Mutations in a minibinder directed at phenylacetyl-CoA monooxygenase subunit D

The target was subunit D of a bacterial 1,2-phenylacetyl-CoA monooxygenase.

Target sequence: MDSIPVISEPLAERMARRRDSAYPALWDLLDQVKDPEIPVLSLWDLGVLQDIVVADQTVLVTITPTYSGCPALREMQQDIDSVLIAAGYAKVEIATQLAPAWSTEMISEKGRQQLLDYGIAPPVSRRGQPICCPRCASPKTQLISQFGSTACKALYCCEHCAEPFDYFKCL

Starting binder sequence: NPEELAEEAMRKILYYVLGLGKKLTEEEFIELLDLMTEKDKQDMLGFFEMQYGKPKKYTKEEREPYAIGIKIIKKVLSR

Folding the sequences together gives this model.
Amino acid sequence: MDSIPVISEPLAERMARRRDSAYPALWDLLDQVKDPEIPVLSLWDLGVLQDIVVADQTVLVTITPTYSGCPALREMQQDIDSVLIAAGYAKVEIATQLAPAWSTEMISEKGRQQLLDYGIAPPVSRRGQPICCPRCASPKTQLISQFGSTACKALYCCEHCAEPFDYFKCL
Amino acid sequence: NPEELAEEAMRKILYYVLGLGKKLTEEEFIELLDLMTEKDKQDMLGFFEMQYGKPKKYTKEEREPYAIGIKIIKKVLSR
Repeated sequence: MDSIPVISEPLAERMARRRDSAYPALWDLLDQVKDPEIPVLSLWDLGVLQDIVVADQTVLVTITPTYSGCPALREMQQDIDSVLIAAGYAKVEIATQLAPAWSTEMISEKGRQQLLDYGIAPPVSRRGQPICCPRCASPKTQLISQFGSTACKALYCCEHCAEPFDYFKCL
Repeated sequence: NPEELAEEAMRKILYYVLGLGKKLTEEEFIELLDLMTEKDKQDMLGFFEMQYGKPKKYTKEEREPYAIGIKIIKKVLSR
């Protein structure tokens, strides 16, 4: 490793919360909870899982939604609850954080690579950066629709290979 | 700038339909739609219709904002 990577402040803050946590086993346990629409992608790597604390024997899990819609959010909450109950935690509360809002800066480096491997263009770091085709890496792509199969995806077309693809966006 | 205003408008409408933000009056909804391009409004209508058509995915209460949104978007597009 020949340099310290620059990571966003929201991601760095989330990484610090997990690193410094009194409950590392709970964080590791929840790594098995995946996005319902992208099953290789954990809620941690997506940036949805924000915090875990234990107070008065209650596990409090804080998540931030990605605009995936109510069924995805409900399914995520059910999966978190099920995993913790199966592991023997009797009292689980799930809080939804709306401020600060989820942003693409919260996605881990691993999460970005997982999106790309799944055929979804990962979010760009800055507004105005070209959105590259996940198949051929060409920056010559065109927005087809702001609304793909979910609110958190846009539909693009690669002008080089003439193939459509999803772009994972922050809206 | 107009592009940022349109994105913010789309965000507010999506928060409302997802049950994550404050309810919008019809007048507030129309004002937000008026910040969007015709293409974005048409695309949003198609998206809402697609979501509304998934009754096994949504509860009745979760589907209602999409039904309301469809009605309002159609009204705005017909002006």

All structures and binding outcomes described here were computed, and none was measured.

(1) The first design introduced Val17→Met/Leu35→Lys/Met44→Leu/Pro65→Ala into the starting binder. Of these residues, only Met44 had made a steady contact, with target Phe147. Set against the starting binder, this variant was predicted to bind more weakly and was discarded. It could not be placed reliably on the target, so its contacts offered no explanation.

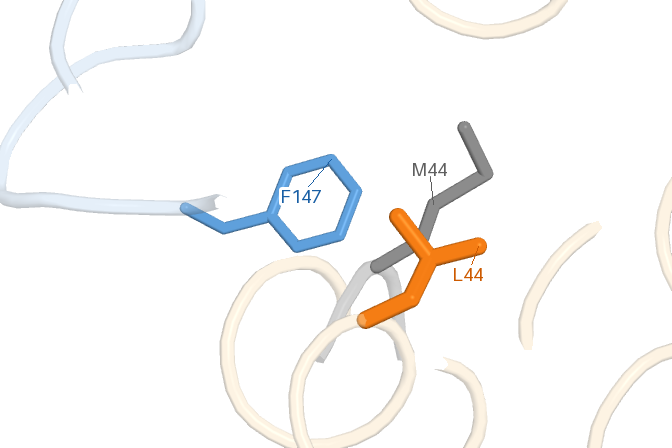
Met44→Leu beside target Phe147, with the old side chain in gray, the new one in orange and target residues in blue. Only one of the repeated predictions is pictured each time, with dashes for its possible hydrogen bonds; some don't hold up in repeat predictions, and the text doesn't count them.

(2) Arg11→Gln/Leu18→Gly altered the binder's first helix, where Arg11 had rested against target Tyr67 and Leu171, and Leu18 against Tyr67 and Gly69. Following these mutations, the binder was expected to bind more tightly, and it became the running best. Gln11 only grazed its predecessor's partners, while Gly18 formed a backbone-to-backbone hydrogen bond with target Cys70. Removing the leucine side chain probably let the two main chains approach, although Gln11 may have contributed to the gain.

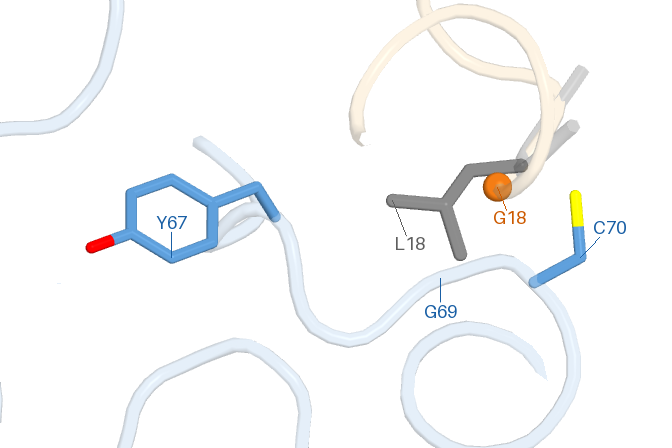
Leu18→Gly with target Tyr67, Gly69 and Cys70.

(3) Lys22→Glu/Thr37→Ser/Gly46→Ser/Tyr58→Arg replaced three residues without steady target contacts and a loop tyrosine that had lain against target Pro71. The variant had better predicted binding, and all four mutations were carried forward. Arg58 retained the proline contact, and the other three still had no steady partner. Elsewhere, binder Leu20 reached target Gly69 and binder Glu7 left target Leu171. These small changes did not clearly account for the improvement.

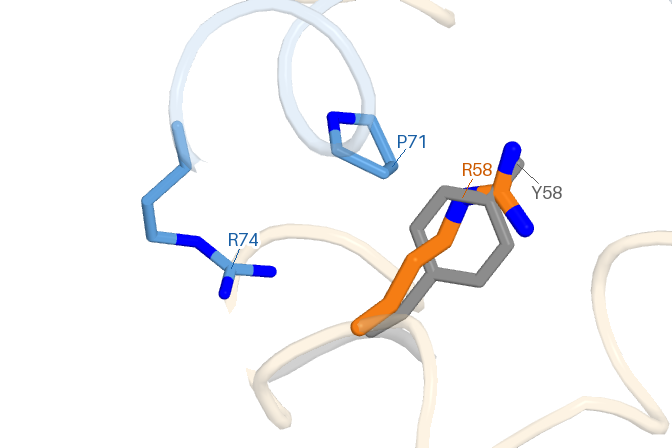
Tyr58→Arg with target Pro71 and Arg74.

(4) Met50→Arg/Gln51→Glu changed neighbors in the binder's third helix. Both had brushed target Ser149, and Met50 also Gly148. The pair raised the predicted affinity and joined the running best. Arg50 hydrogen-bonded to the backbone of target Gly148, whereas Glu51 remained peripheral. A long hydrogen-bond donor plausibly suited this loop better than methionine did, even though binder Lys57 lost a backbone hydrogen bond to target Arg74.

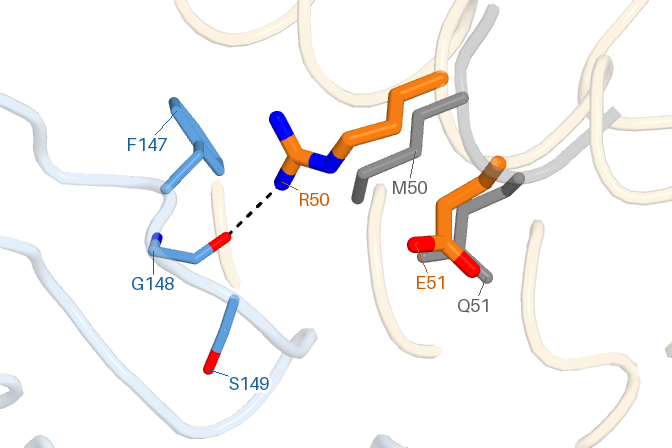
Met50→Arg/Gln51→Glu with target Phe147, Gly148 and Ser149.

(5) Next came Tyr15→His/Asp40→Leu/Lys57→Ser/Glu62→Gln. Tyr15 had packed against target Tyr67, Asp40 had skimmed Gln146 and Phe147, and Lys57 had formed a salt bridge with Glu37. Glu62, in the binder's fourth helix, had contacted target Cys70 and Pro71 and formed a salt bridge with Arg74. Once these mutations were introduced, the modelled interaction weakened greatly, and they were dropped. His15 moved to target Ser68 and Leu40 settled against Gln146 and Phe147, but Ser57 and Gln62 had no steady partners. Losing both salt bridges and the Gly18 hydrogen bond probably outweighed the added packing.

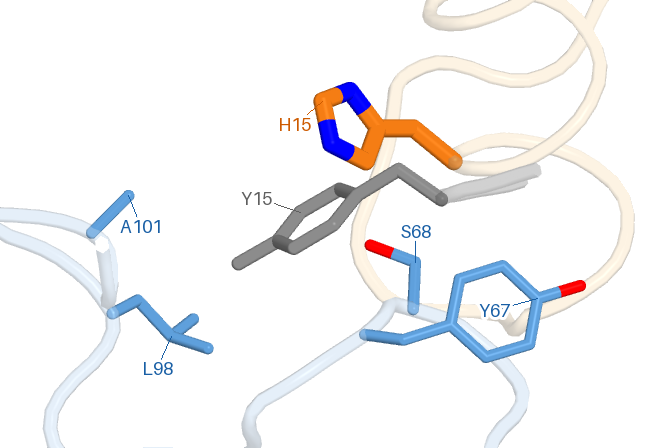
Tyr15→His with target Tyr67, Ser68, Leu98 and Ala101.

(6) Leu14→Lys/Phe47→Ser replaced two hydrophobic residues that had contacted target Phe147, with Phe47 also covering Thr150 and Ala151. Set against the running best, the variant was a far weaker predicted binder and was rejected. Lys14 touched target Phe147 and Leu171 and hydrogen-bonded to the Ala151 backbone, but brought its positive charge near Lys169. Ser47 reached only Phe147. Charge repulsion and reduced hydrophobic cover were both plausible causes.

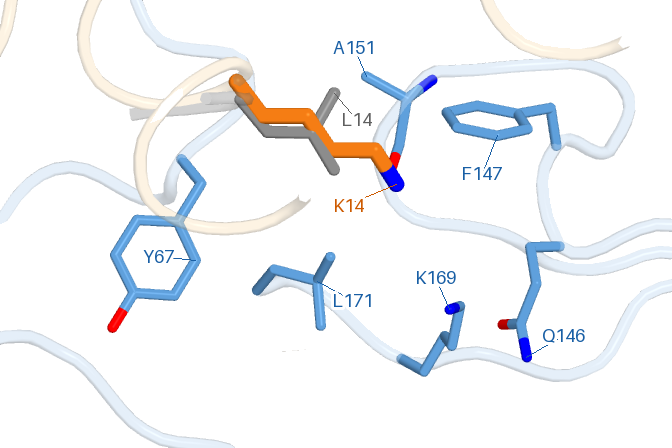
Leu14→Lys with target Tyr67, Gln146, Phe147, Ala151, Lys169 and Leu171.

(7) Tyr15→Leu/Asp40→His altered the binder's contact with target Tyr67 and its glancing approach to Gln146 and Phe147. Following these mutations, the binder was expected to bind less tightly, so neither was kept. Leu15 still met target Tyr67 and His40 packed against Gln146, while binder Lys57 replaced Glu62 at target Pro71. Leucine may have matched Tyr67 less well than a broad aromatic ring, but the contacts did not establish this.

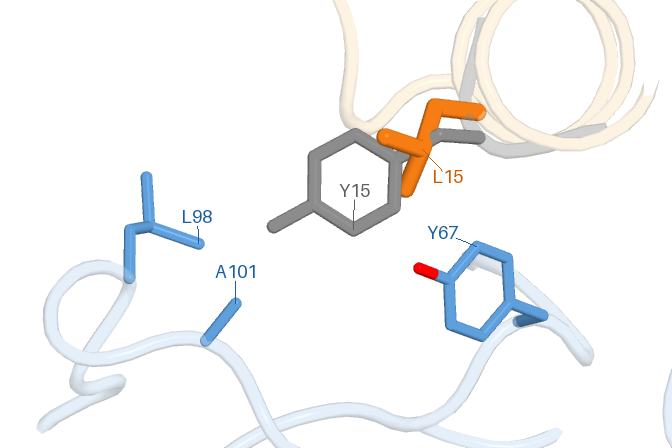
Tyr15→Leu with target Tyr67, Leu98 and Ala101.

(8) Gln11→Arg/Gly18→His/Glu51→Gln/Arg58→Tyr restored three starting residues and replaced the glycine bonded to target Cys70. In the running best, Gln11 had packed against target Tyr67 and Leu171, Glu51 had grazed Ser149, and Arg58 had met Pro71. The variant had much worse predicted binding and was dropped. The restored residues kept those partners, but His18 exchanged the Cys70 bond for one to the target Tyr67 backbone and lay against Ser68 and Gly69. Binder Leu20 lost target Gly69. The histidine's bulk probably obstructed the close backbone approach, although the reversions may also have mattered.

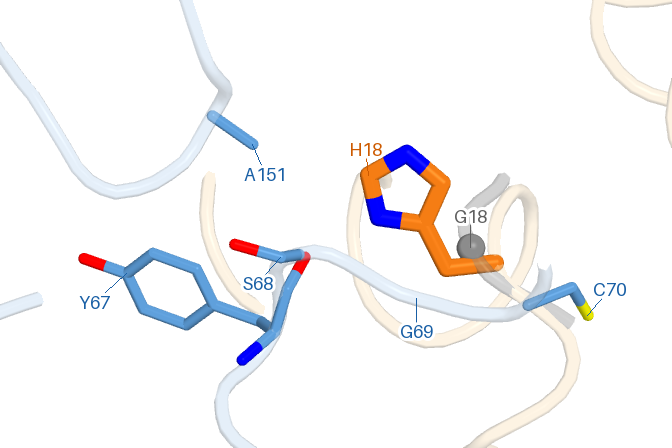
Gly18→His with target Tyr67, Ser68, Gly69, Cys70 and Ala151.

(9) Glu7→Arg/Glu62→Ser replaced the binder glutamates that had formed salt bridges with target Arg127 and Arg74, respectively. The mutations sharply lowered the predicted affinity and were discarded. Arg7 lay against the like-charged target Arg127, Ser62 made no steady contact, and the Gly18 hydrogen bond disappeared. Both arginines thus appeared to favor acidic partners, although the two effects could not be separated.

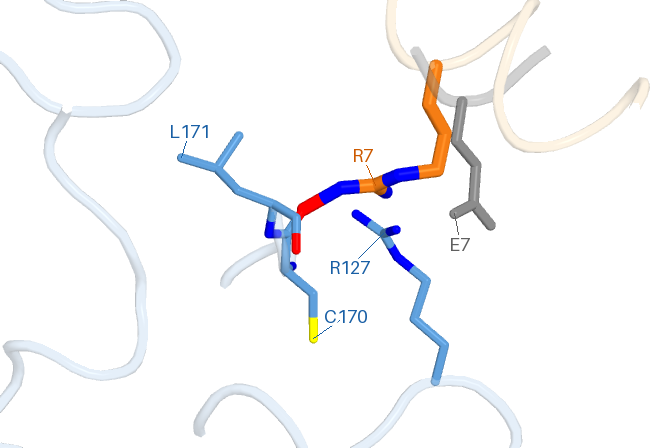
Glu7→Arg with target Arg127, Cys170 and Leu171.

(10) In Glu4→Asp/Leu14→Phe/Gly19→Arg/Met44→Gln, the first and third residues had lightly touched target Arg127 and Cys70, respectively, and the other two had packed against Phe147. Once the mutations were introduced, the modelled interaction weakened greatly, and none was retained. The binder shifted on the target. Asp4 formed a salt bridge with target Arg127, Phe14 met Tyr67, Ala151, Cys152 and Leu171, and Arg19 engaged Ser68 and Leu98. However, binder positions 10, 14 and 44 all lost Phe147, suggesting that the new contacts could not compensate for uncovering this ring.

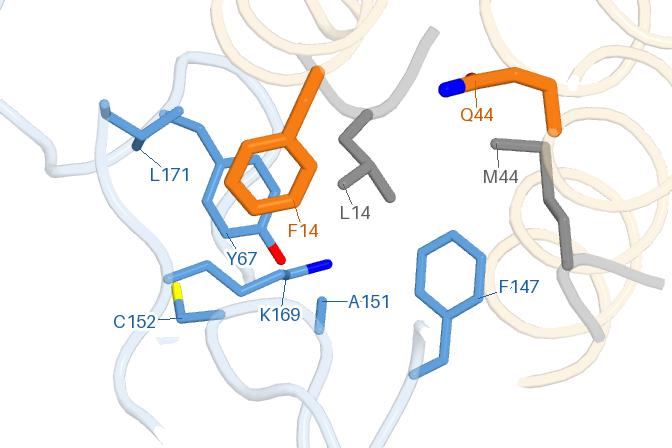
Leu14→Phe/Met44→Gln with target Tyr67, Phe147, Ala151, Cys152, Lys169 and Leu171.

(11) Leu20→Glu/Glu62→Asp changed a loop leucine that had rested on target Pro65 and Gly69 and shortened the acid paired with Arg74. Set against the running best, this variant was predicted to be a far weaker binder and was set aside. Glu20 touched target Ser68 instead. Asp62 preserved the salt bridge but lost Cys70 and Pro71, and the Gly18 hydrogen bond was also absent. Charge alone may have been insufficient at position 62, or glutamate may have been a poor substitute for the nonpolar Leu20.

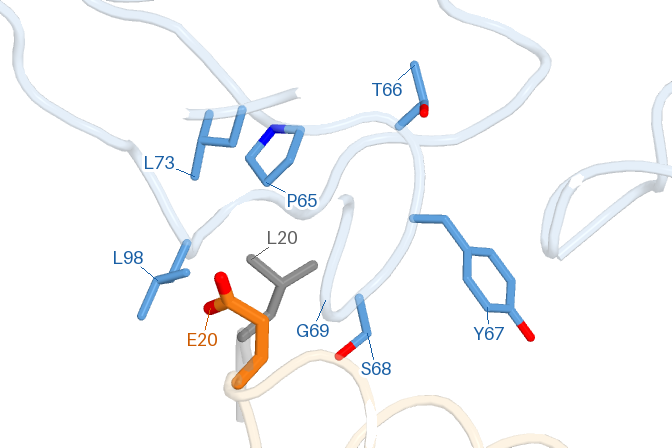
Leu20→Glu with target Pro65, Thr66, Tyr67, Ser68, Gly69, Leu73 and Leu98.

(12) Glu4→Gly/Lys39→Arg replaced a residue that had grazed target Arg127 and a lysine hydrogen-bonded to the backbone of target Ile144. Following these mutations, the binder was expected to bind much less tightly, and the running best stood. Gly4 remained marginal, Arg39 found no steady partner, and binder Lys57 again replaced Glu62 at target Pro71. Arginine apparently could not reproduce the lysine's geometry despite sharing its charge, and glycine may have destabilized the first helix.

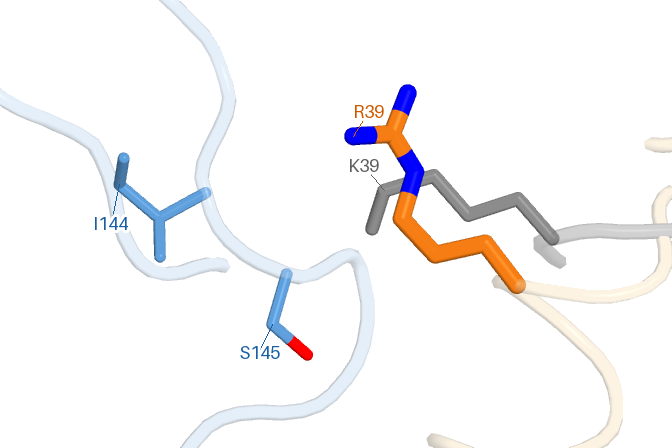
Lys39→Arg with target Ile144 and Ser145.

(13) Leu14→Phe/Tyr15→His altered adjacent binder residues that had packed against target Phe147 and Tyr67, respectively. The variant had worse predicted binding and was not kept. Both contacts survived, and Phe14 added target Ala151, but binder Asp43 no longer packed against target Ser145 and Glu62 gave way to Lys57 at Pro71. The larger residue at 14 or the smaller ring at 15 may have subtly disturbed the fit.

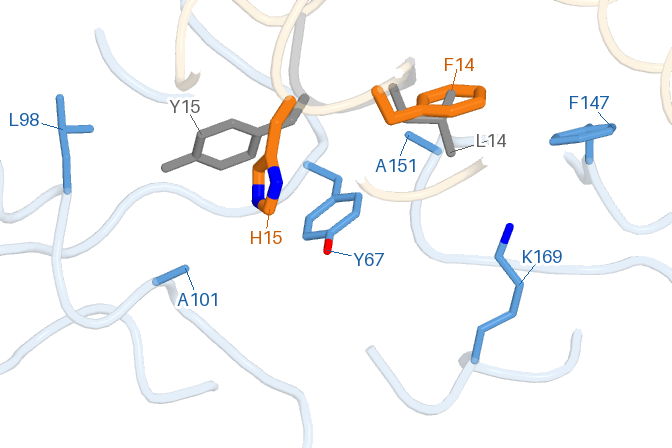
Leu14→Phe/Tyr15→His with target Tyr67, Leu98, Ala101, Phe147, Ala151 and Lys169.

(14) Glu4→Tyr/Glu62→Leu replaced two binder acids, one just touching target Arg127 and the other engaging Cys70, Pro71 and Arg74. The pair greatly lowered the predicted affinity and was rejected. Tyr4 packed against target Arg127, but Leu62 merely brushed Pro71. Binder Arg58 also left that proline, and Asp43 lost its packing against target Ser145. A nonpolar side chain could not supply the Arg74 salt bridge, which probably contributed to the decline.

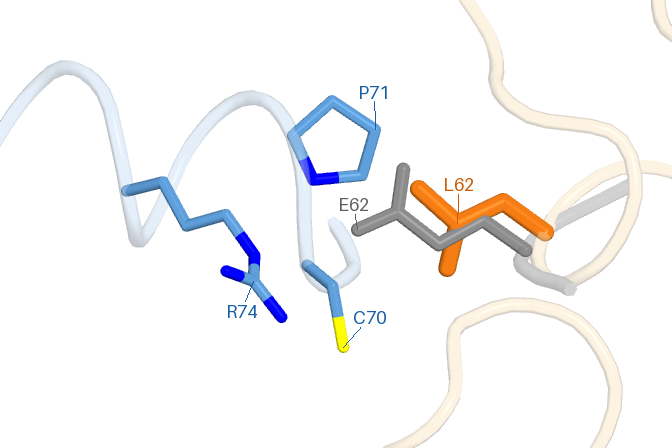
Glu62→Leu with target Cys70, Pro71 and Arg74.

(15) Asp43→Asn/Glu62→Tyr changed the binder aspartate lying against target Ser145 and Phe147, together with the glutamate at Cys70, Pro71 and Arg74. Once these mutations were introduced, the modelled interaction became far weaker, and both were dropped. Asn43 retained its partners, whereas Tyr62 kept only Pro71. This pointed to position 62 as the likelier cause, without excluding a cost from neutralizing Asp43.

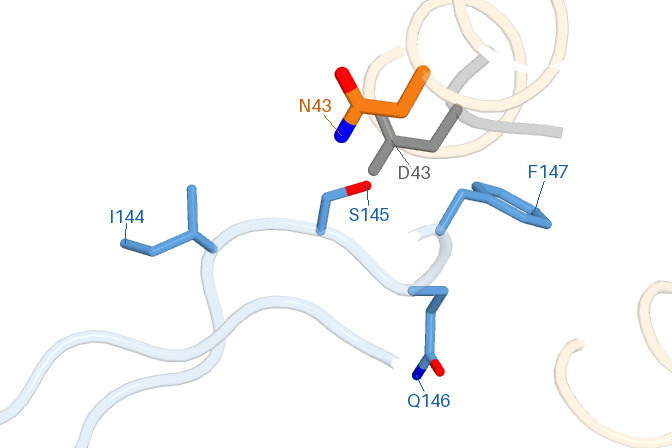
Asp43→Asn with target Ile144, Ser145, Gln146 and Phe147.

(16) Gln11→Lys/Gly18→Leu/Leu20→Tyr/Met44→Leu altered four interface residues. Gln11 had contacted target Tyr67 and Leu171, Gly18 had bonded to Cys70, Leu20 had covered Pro65 and Gly69, and Met44 had met Phe147. Set against the running best, the variant was a much weaker predicted binder and was discarded. Lys11 kept only Leu171, Leu18 lay against Gly69, Pro71 and Ala151, and Leu44 retained Phe147. Tyr20 packed along target Gly69 to Pro71 and hydrogen-bonded to the Ser68 and Cys70 backbones. Nevertheless, the Gly18 bond was gone, binder Tyr15 moved from target Tyr67 to Leu171, and Arg58 left Pro71. As with histidine, bulk at position 18 probably disrupted the fit.

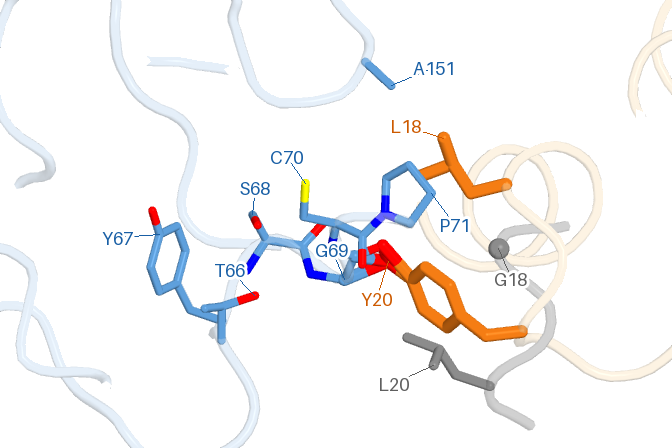
Leu20→Tyr/Gly18→Leu with target Thr66, Tyr67, Ser68, Gly69, Cys70, Pro71 and Ala151.

Design 4 was therefore the best overall, carrying Arg11→Gln/Leu18→Gly/Lys22→Glu/Thr37→Ser/Gly46→Ser/Met50→Arg/Gln51→Glu/Tyr58→Arg. Its interface was modelled with confidence, and its predicted binding was far better than that of the starting binder.

Final binder sequence: NPEELAEEAMQKILYYVGGLGEKLTEEEFIELLDLMSEKDKQDMLSFFEREYGKPKKRTKEEREPYAIGIKIIKKVLSR

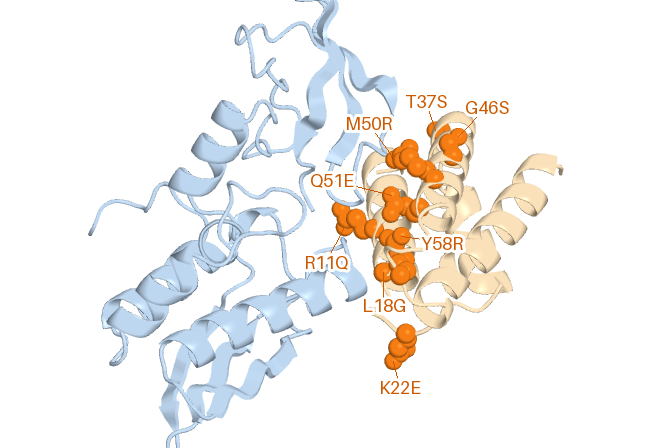
The whole final complex, with the target in pale blue, the binder in pale orange and side chains that differ from the start as orange spheres.

Because no mutation was tested alone, the preferences at individual positions remained inferences. The predictions favored a hydrophobic cluster of binder Met10, Leu14, Met44 and Phe47 around target Phe147, with Gln11 and Tyr15 against target Tyr67. They favored glycine at binder position 18, allowing a backbone bond to target Cys70, and leucine at 20 against target Pro65 and Gly69. Binder Lys39 and Arg50 supplied hydrogen bonds to the target backbone at Ile144 and Gly148, while Asp43 lay against target Ser145 and Phe147, and Arg58 against Pro71. Complementary charges completed the interface: binder Glu3 and Glu7 with target Arg127, Lys57 with target Glu37, and Glu62 with target Arg74. Glutamate seemed to offer both the charge and the reach needed at 62, since every design replacing it was predicted to bind far worse.

The predictions disfavored bulk at binder position 18, small or polar replacements in the hydrophobic cluster, and positive charges facing target Arg127 or Lys169. Even conservative exchanges, such as Lys39→Arg and Glu62→Asp, were accompanied by lost contacts, and new contacts gained at the expense of those with target Phe147 or Cys70 did not improve predicted binding.